# Mutating a nanobody against a Mor transcription activator family protein

Target, a Mor transcription activator family protein from Zoogloea sp. (possibly a single domain): MGFEVARETTSPEDEAVLALLPPSLAELARVSSVAAALTLAREYGGRRIYIPEVMTEAHPLAVLIGYDAAMALSHHYPGDRPEIPMLRDWRAKVKANAIASARRAGRTQADLAREYGMTERGIRLAERRAEVVADVDQLDLF

Starting binder, a 113-residue nanobody (VHH): QVQLQESGGGLVQPGGSLRLSCAASGTISDIIAMGWYRQAPGKERELVASIFLGYATTYAESVEGRFTISRDNVKNTLYLQMNSLKPEDTAMYYCRDLSSTSWGQGTQVTVSS

Predicted starting complex, target first:
């Protein structure tokens, strides 16, 4: 009797979103789904959730994120209390990384300043923060 | 539970442009990630463009440089600006909150000469 290894196939769109999430939230998404992880971030950001060993359809977690996703969390984290990241604290990092990525792809500072409602200096500072650990004290960054 | 409604589809010639709209019933800035999907007959739905936290964007390779996703928090609307349209862009287009598992009716885009 052989074991059949169940493999979750992550879609290309899921990978793009997963790359933008905090690592612990990305892990929750991979275990369950992107939709479930984003729902948890919205409803429980900055708080711990309890994941029961035995999941039921009536459990508040299953009602919130759907039974299949909740079951996946119980299988992977039975009895655990993970902390859900607060994405608002992440916002400045996501913005800086998006700017840096666009600059590496050839977008001009002027175009990005217009798009983000920032100065070109703000764009340059965002690039610098994305490249190194930066102590940023700027009006249009962080 | 923000309700989203697609509009702006239509028939255009190759090389033409359309702007799709996705009106939100709730506060659109509360949605962490949104996207536009499309489904051509006999094909699976595919993500065309996404926007994360209002400004980190992604695009499918087939539309890169031609399509632009944007979010207007004042008008409470997500847009997809589609330029240089090709026959292979013909599909039903859907907007979606990526935290949702449901789909709307969509808006049809048809590109033909």
């Amino acid at each position: 009797m052989g074991f059949e290894v169940a493999r979750e196939t992550t879609s290309p769109e899921d990978e793009a979103v997963l790359a933008l999430l905090p690592p612990s939230l990305a892990e929750l998404a991979r275990v369950s789904s992107v939709a479930a992880a984003l729902t948890l971030a919205r409803e429980y950001g900055g708080r711990r959730i309890y994941i029961p060993e035995v999941m039921t359809e009536a459990h508040p977690l299953a009602v919130l994120i759907g039974y299949d996703a909740a079951m996946a969390l119980s299988h992977h984290y039975p009895g655990d209390r993970p902390e859900i990241p607060m994405l608002r604290d992440w916002r400045a990092k996501v913005k800086a990384n998006a700017i840096a990525s666009a600059r590496r792809a050839g977008r001009t500072q002027a175009d990005l300043a217009r798009e983000y409602g920032m100065t070109e200096r703000g764009i340059r500072l965002a690039e610098r923060r994305a490249e190194v650990v930066a102590d940023v004290d700027q009006l249009d960054l962080f | 539970q923000v309700q989203l409604q697609e509009s702006g589809g239509g028939l255009v010639q190759p090389g033409g442009s359309l702007r799709l709209s996705c009106a939100a019933s709730g506060t659109i800035s509360d949605i962490i990630a949104m996207g536009w999907y499309r489904q051509a007959p006999g094909k699976e739905r595919e993500l065309v463009a996404s926007i994360f936290l209002g400004y980190a964007t992604t695009y499918a390779e087939s539309v890169e440089g031609r399509f632009t996703i944007s979010r207007d928090n004042v008008k409470n609307t997500l847009y997809l600006q589609m330029n240089s349209l090709k026959p292979e862009d013909t599909a039903m287009y859907y907007c979606r909150d990526l935290s949702s598992t449901s789909w709307g009716q969509g808006t049809q885009v048809t590109v033909s000469s």

The site is mostly helical, with nonpolar side chains such as target L20, L21, L87 and V94 alongside charged ones such as target E13, R42, R91 and K95. The starting binder meets it with I32 in CDR1, framework L47, F52, L53, Y55, A56 and T58 in CDR2, and S99 in CDR3. Numbering is sequential along each chain and follows no antibody scheme.

All structures and outcomes here are model predictions, not experimental results. Each mutant is built on, and compared with, the parent sequence, meaning the best binder so far.

1. The predicted effect of D30V, A33K and Y55Q on binding is a large reduction. In the parent, binder Y55 rests against target K95 and Y116, binder A33 grazes target L38, and binder D30 has no stable partner. The mutant cannot be placed reliably on the target. Losing the aromatic ring or crowding a lysine against leucine could be responsible, but the effects cannot be separated.

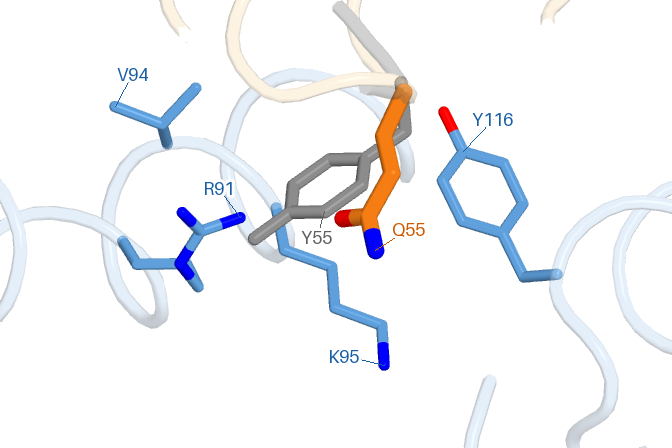
Y55Q is overlaid on the parent's pose, with the old side chain gray, the new one orange, and target R91, V94, K95 and Y116 blue. These views use one predicted model apiece and draw its polar contacts as dashes; some don't hold up in repeat predictions, and the text doesn't count them.

2. In the D30S, Y55K and L98E mutant, the binder's modelled hold on the target is far weaker. No dependable pose emerges. Judging from the parent, the new lysine would lie near the like charge of target K95, and the glutamate where binder L98 brushes nonpolar target V17, V34, A35 and L38. Either mismatch might contribute.

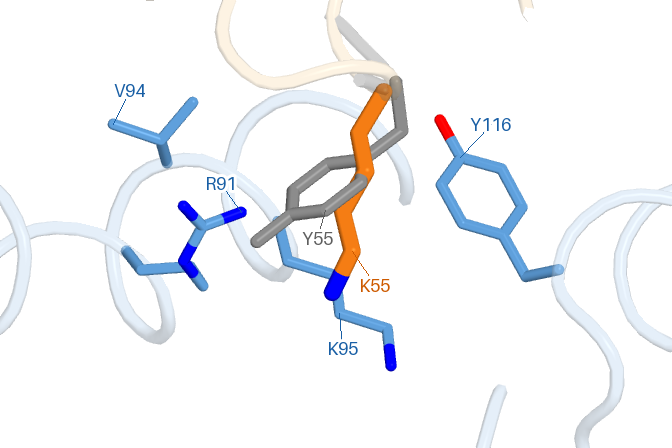
Y55K is overlaid on the parent's pose beside target R91, V94, K95 and Y116.

3. L98P makes predicted binding much weaker. The leucine touches target V17, V34, A35 and L38 only lightly, yet with proline the binder's placement becomes uncertain. Proline restricts the backbone and lacks an amide hydrogen, so it may distort CDR3 as well as remove those contacts.

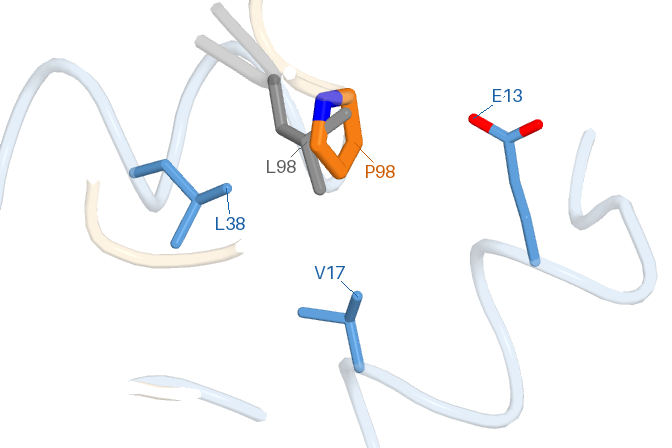
L98P is shown with target E13, V17 and L38.

4. The computed effect of A56P, T57Q and T58N is an improvement in binding. Binder position 57, previously without a stable contact, now lies against target L20 and V94 and hydrogen-bonds to the latter's backbone. Binder N58 keeps target A16 and adds L20, while position 56 trades target L20 for light contact with A98 and Y116. Binder L53 also gains target L87. Glutamine's longer reach plausibly helps, although the gain belongs to the set. This mutant becomes the parent sequence.

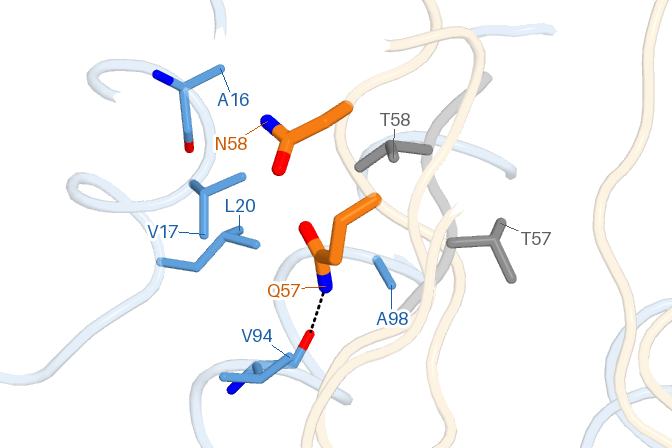
T57Q and T58N are shown with target A16, V17, L20, V94 and A98.

5. In the F52Y mutant, the predicted hold is weaker. Phenylalanine nestles among target L20, L21, W90 and V94, whereas tyrosine keeps only L20 and V94, and binder L53 loses target L87. The added hydroxyl probably fits poorly in this hydrophobic patch.

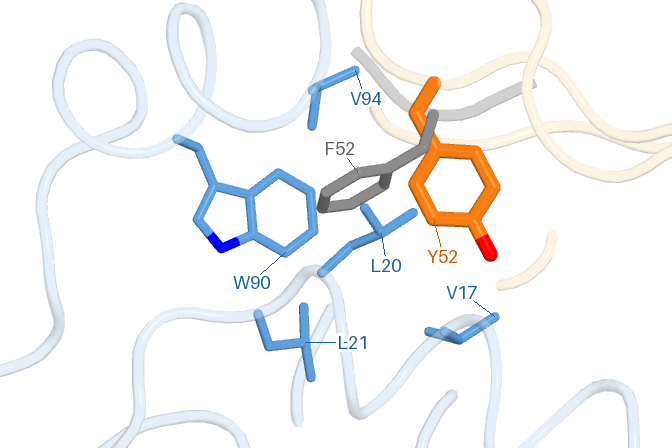
F52Y is shown with target V17, L20, L21, W90 and V94.

6. Together, I32Y, F52Y and L98D make modelled binding far weaker. There is no reliable pose to inspect. F52Y is already unfavorable alone; the other mutations put a bulky ring where binder I32 meets target R42 and L87, and a charge where binder L98 meets target V17. Their individual costs are unknown.

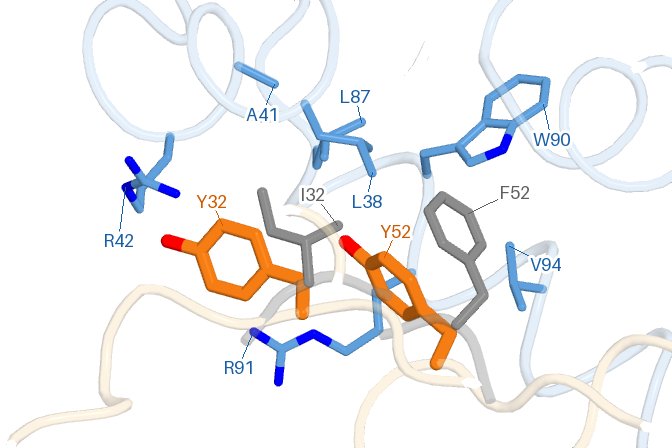
F52Y and I32Y are overlaid on the parent's pose, with target residues including R42, L87, W90 and V94.

7. Judged against the parent sequence, S50A improves predicted binding. Serine only skims target L20, and alanine makes no lasting contact. The gains appear elsewhere: binder Y37 hydrogen-bonds to target D14, and binder W103 settles against target E13. Removing the hydroxyl may let the framework sit differently, but local contacts do not explain the result. S50A is carried forward in the parent sequence.

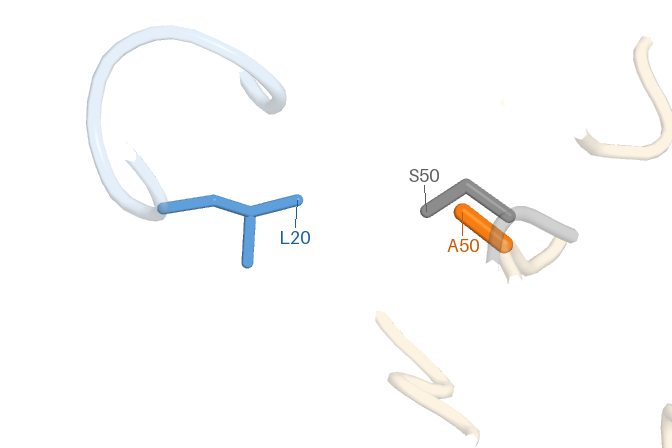
S50A is shown with target L20.

8. In the L98T mutant, the computed hold is much weaker. Leucine leans on target V17, while threonine meets target L38 instead. Binder Y37 loses its hydrogen bond to target D14, and binder F52 loses target W90. A shorter, more polar side chain seems unable to support the same fit.

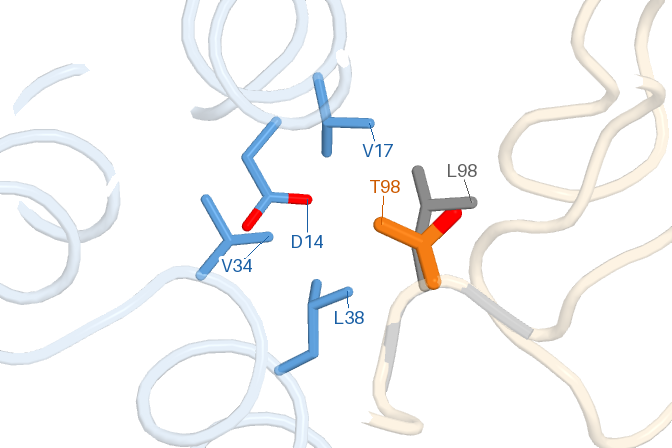
L98T is shown with target D14, V17, V34 and L38.

9. I32K is predicted to weaken binding. Isoleucine lies against target R42 and L87, but lysine finds no stable partner. The bond from binder Y37 to target D14 disappears, although binder L47 gains target A16. A positive charge is probably ill suited to a spot between arginine and leucine.

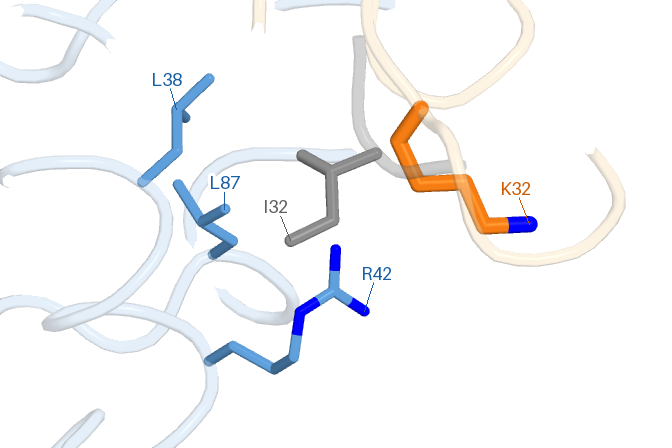
I32K is shown with target L38, R42 and L87.

10. The modelled effect of I32F, L53V and Y59R is a large reduction in binding. In the parent, binder I32 contacts target R42 and L87, and binder Y59 has no regular partner. Binder L53 fits against target L87, W90, R91 and V94, its backbone hydrogen-bonding to that arginine. The mutant has no trustworthy pose; enlarging one contact residue while shortening another may spoil the fit.

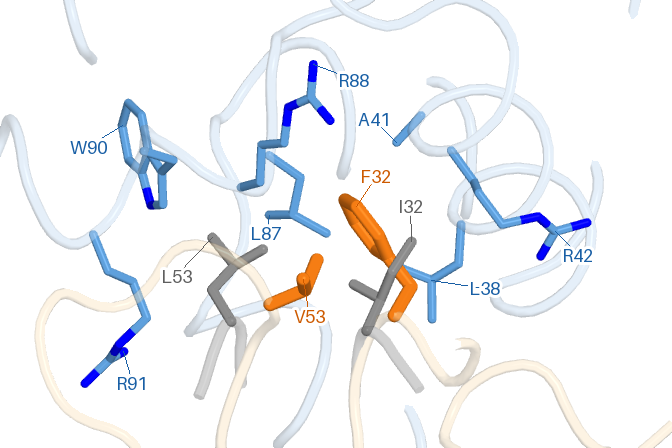
I32F and L53V are shown with target residues including R42, L87, W90 and R91.

11. In the L53S mutant, the expected hold is far weaker. Serine retains none of leucine's contacts with target L87, W90, R91 and V94, and the binder shifts. Binder F52 and Y55 both leave target V94, and binder Y37 loses target D14. New contacts, binder L47 with target A16 and binder Y55 with target L87, do not compensate. Leucine's nonpolar bulk appears to anchor the loop.

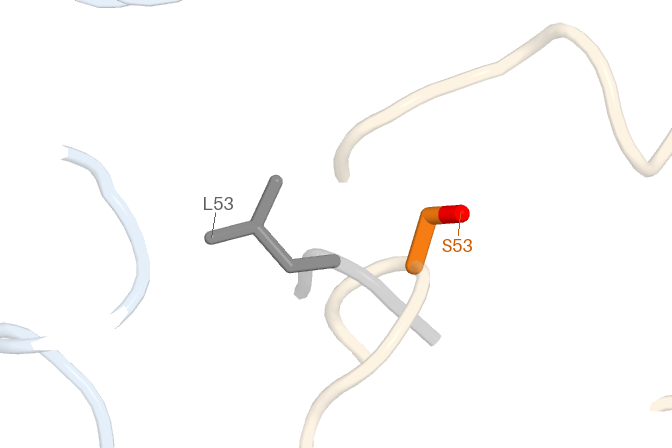
L53S is shown with the parent binder overlaid on the mutant's pose and no target residues drawn.

12. Q57T makes computed binding weaker. Threonine keeps target L20 but loses both the packing with target V94 and the hydrogen bond to its backbone, while binder F52 loses target W90. This reversal isolates one mutation from mutant 4 and suggests that glutamine's length lets it bridge two target helices.

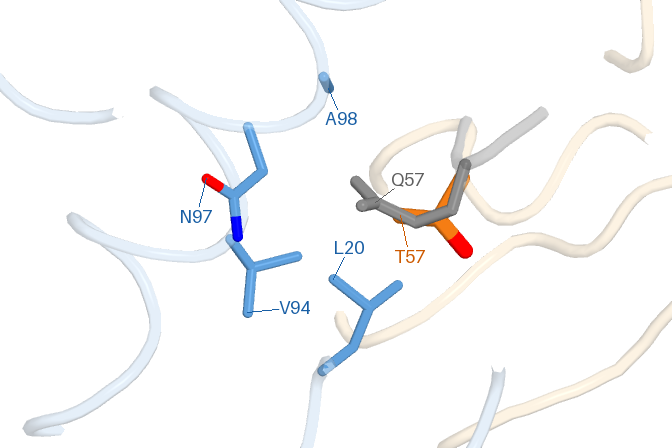
Q57T is shown with target L20, V94, N97 and A98.

13. The predicted effect of Y55D on binding is a large reduction. Tyrosine covers target V94, K95 and Y116, whereas aspartate merely grazes target R91. Binder F52 trades target W90 and V94 for R91, and binder L53 trades target W90 for R88. Despite the basic residues nearby, a broad ring apparently serves better than a small negative group.

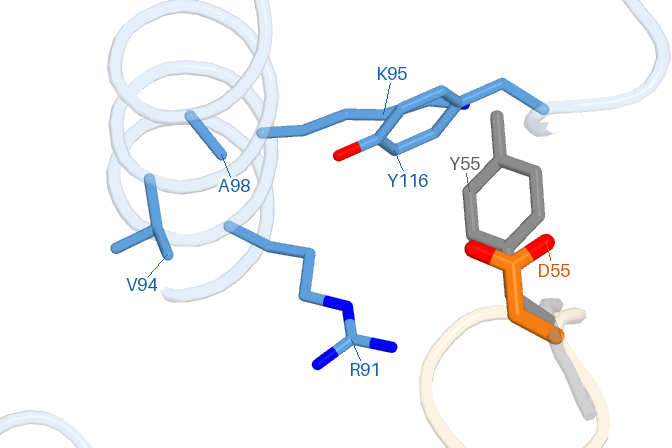
Y55D is shown with target R91, V94, K95, A98 and Y116.

14. In the L53V, Y55G and Y59W mutant, the modelled hold is much weaker. Valine keeps only its backbone hydrogen bond to target R91, glycine retains none of tyrosine's contacts, and tryptophan just reaches target L20. The binder moves, its F52 leaving target V94 and its Q57 losing target L20 and the bond to V94. Trimming two packing side chains together is the likely cause.

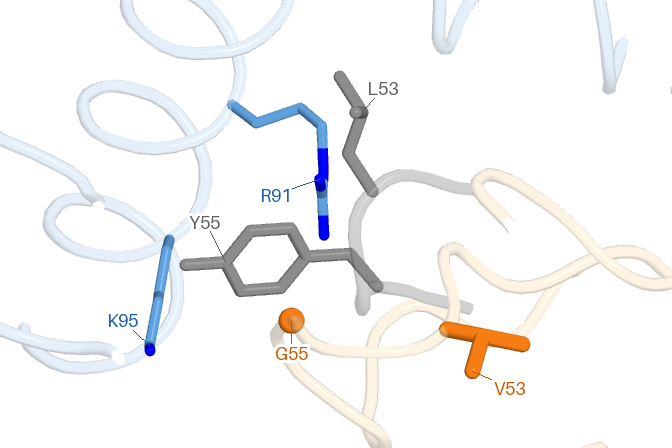
L53V and Y55G are shown with target R91 and K95, the parent binder overlaid on the mutant's pose.

15. F52T makes predicted binding far weaker. Phenylalanine spans target L20, L21, L87, W90 and V94, but threonine reaches only W90 and V94, and binder W103 loses target E13. Taken with F52Y, this suggests that the patch needs a side chain both large and nonpolar.

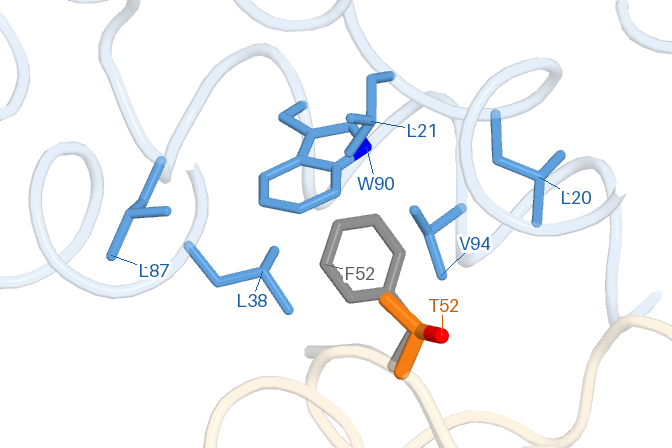
F52T is shown with target L20, L21, L38, L87, W90 and V94.

16. The computed effect of P56I, N58Y and L98R is a steep drop in binding. In the current parent, binder P56 brushes target A98 and Y116, binder N58 has no persistent contact, and binder L98 rests on target V17. The mutant's placement is unresolved. Arginine beside valine is a plausible mismatch, though changes to the shape of CDR2 could also matter.

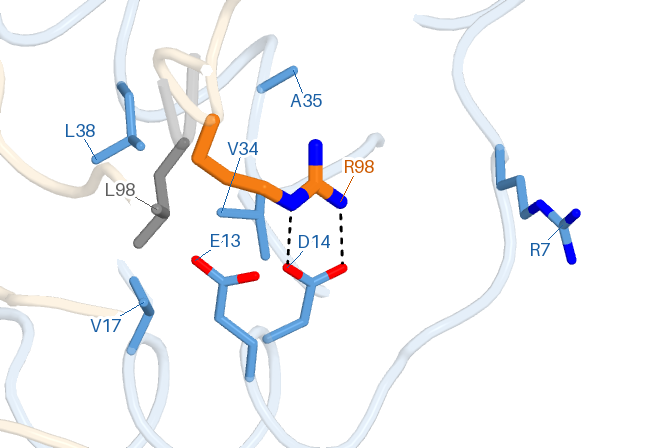
L98R is shown with target residues including D14, V17, V34 and L38.

17. In the L53I mutant, the predicted hold is weaker. Isoleucine still meets target L87 and R91, but loses W90, V94 and the backbone hydrogen bond to R91. Binder F52 also parts from target W90. Since the two side chains are isomers, the cost probably comes from shape: isoleucine branches closer to the backbone.

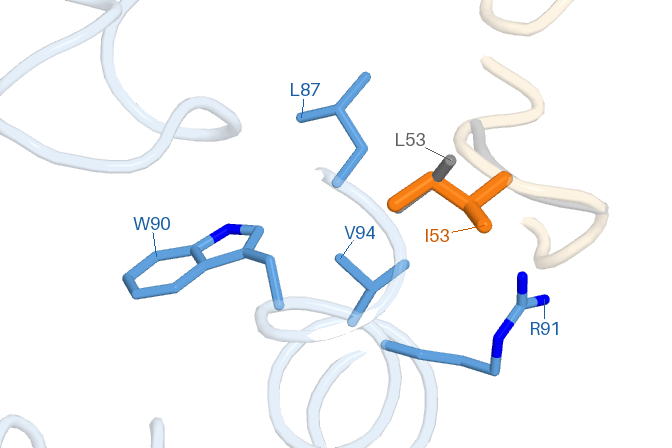
L53I is shown with target L87, W90, R91 and V94.

18. Combining L53V, L98F and S99R makes modelled binding weaker. Valine has no stable contact, while phenylalanine keeps target V17. Arginine presses against target A35 and L38, which serine only skims, but approaches the like charge of target R42. As the binder shifts, its I32 and A33 gain target L38, its Y37 switches its hydrogen bond from target D14 to the E13 backbone, and its F52 loses target W90 and V94. Lost packing and repulsion may together outweigh the gains.

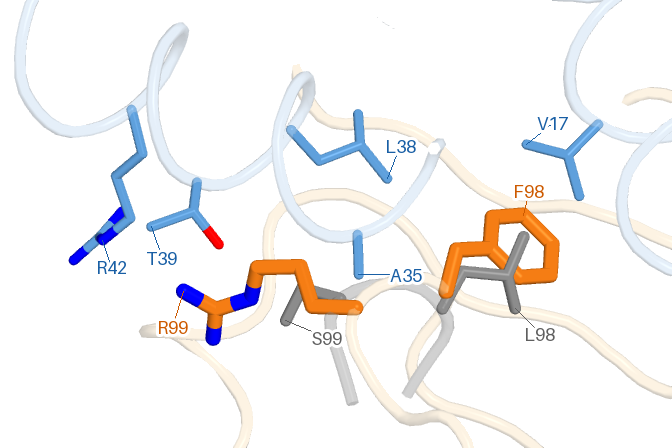
S99R and L98F are shown with target V17, A35, L38, T39 and R42.

The best design overall carries S50A, A56P, T57Q and T58N, and its predicted binding is far stronger than that of the starting nanobody.

Final binder: QVQLQESGGGLVQPGGSLRLSCAASGTISDIIAMGWYRQAPGKERELVAAIFLGYPQNYAESVEGRFTISRDNVKNTLYLQMNSLKPEDTAMYYCRDLSSTSWGQGTQVTVSS

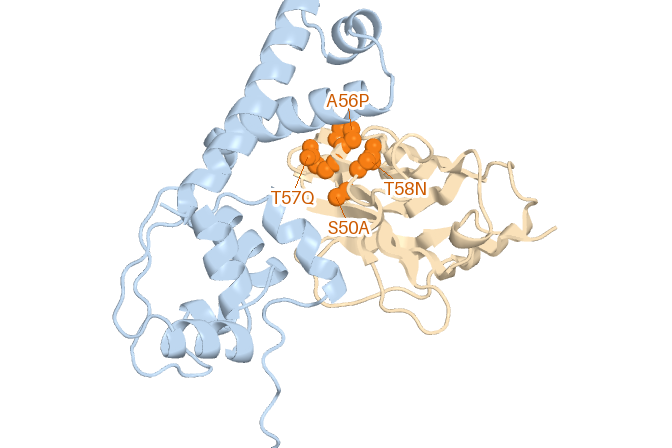
The final complex is shown with the target pale blue, the binder pale orange, and side chains that differ from the start as orange spheres.

For this target, the predictions favor a hydrophobic CDR2 core over target L20, L21, L87, W90 and V94. In the binder, that means phenylalanine's nonpolar ring at 52 and leucine's particular shape at 53. Beside them, tyrosine at 55 reaches target K95 and Y116, and glutamine at 57 bonds to the backbone of target V94. Nonpolar side chains are also favored on the flanks, with binder I32 against target R42 and L87 and binder L98 against target V17.

Alanine is preferred to serine at binder position 50, apparently for indirect reasons. The final model also places a hydrogen bond from binder Y37 and a salt bridge from binder R96 on target D14, and pairs binder E64 with target R104, although no mutant tests these residues directly.

The predictions disfavor shrinking binder positions 52, 53, 55 or 57, adding a hydroxyl to the ring at 52, or moving the branch point at 53. They also count against lysine at 32, aspartate at 55, and proline or threonine at 98. Charge at 98 looks unfavorable too, though that evidence comes only from combined mutations.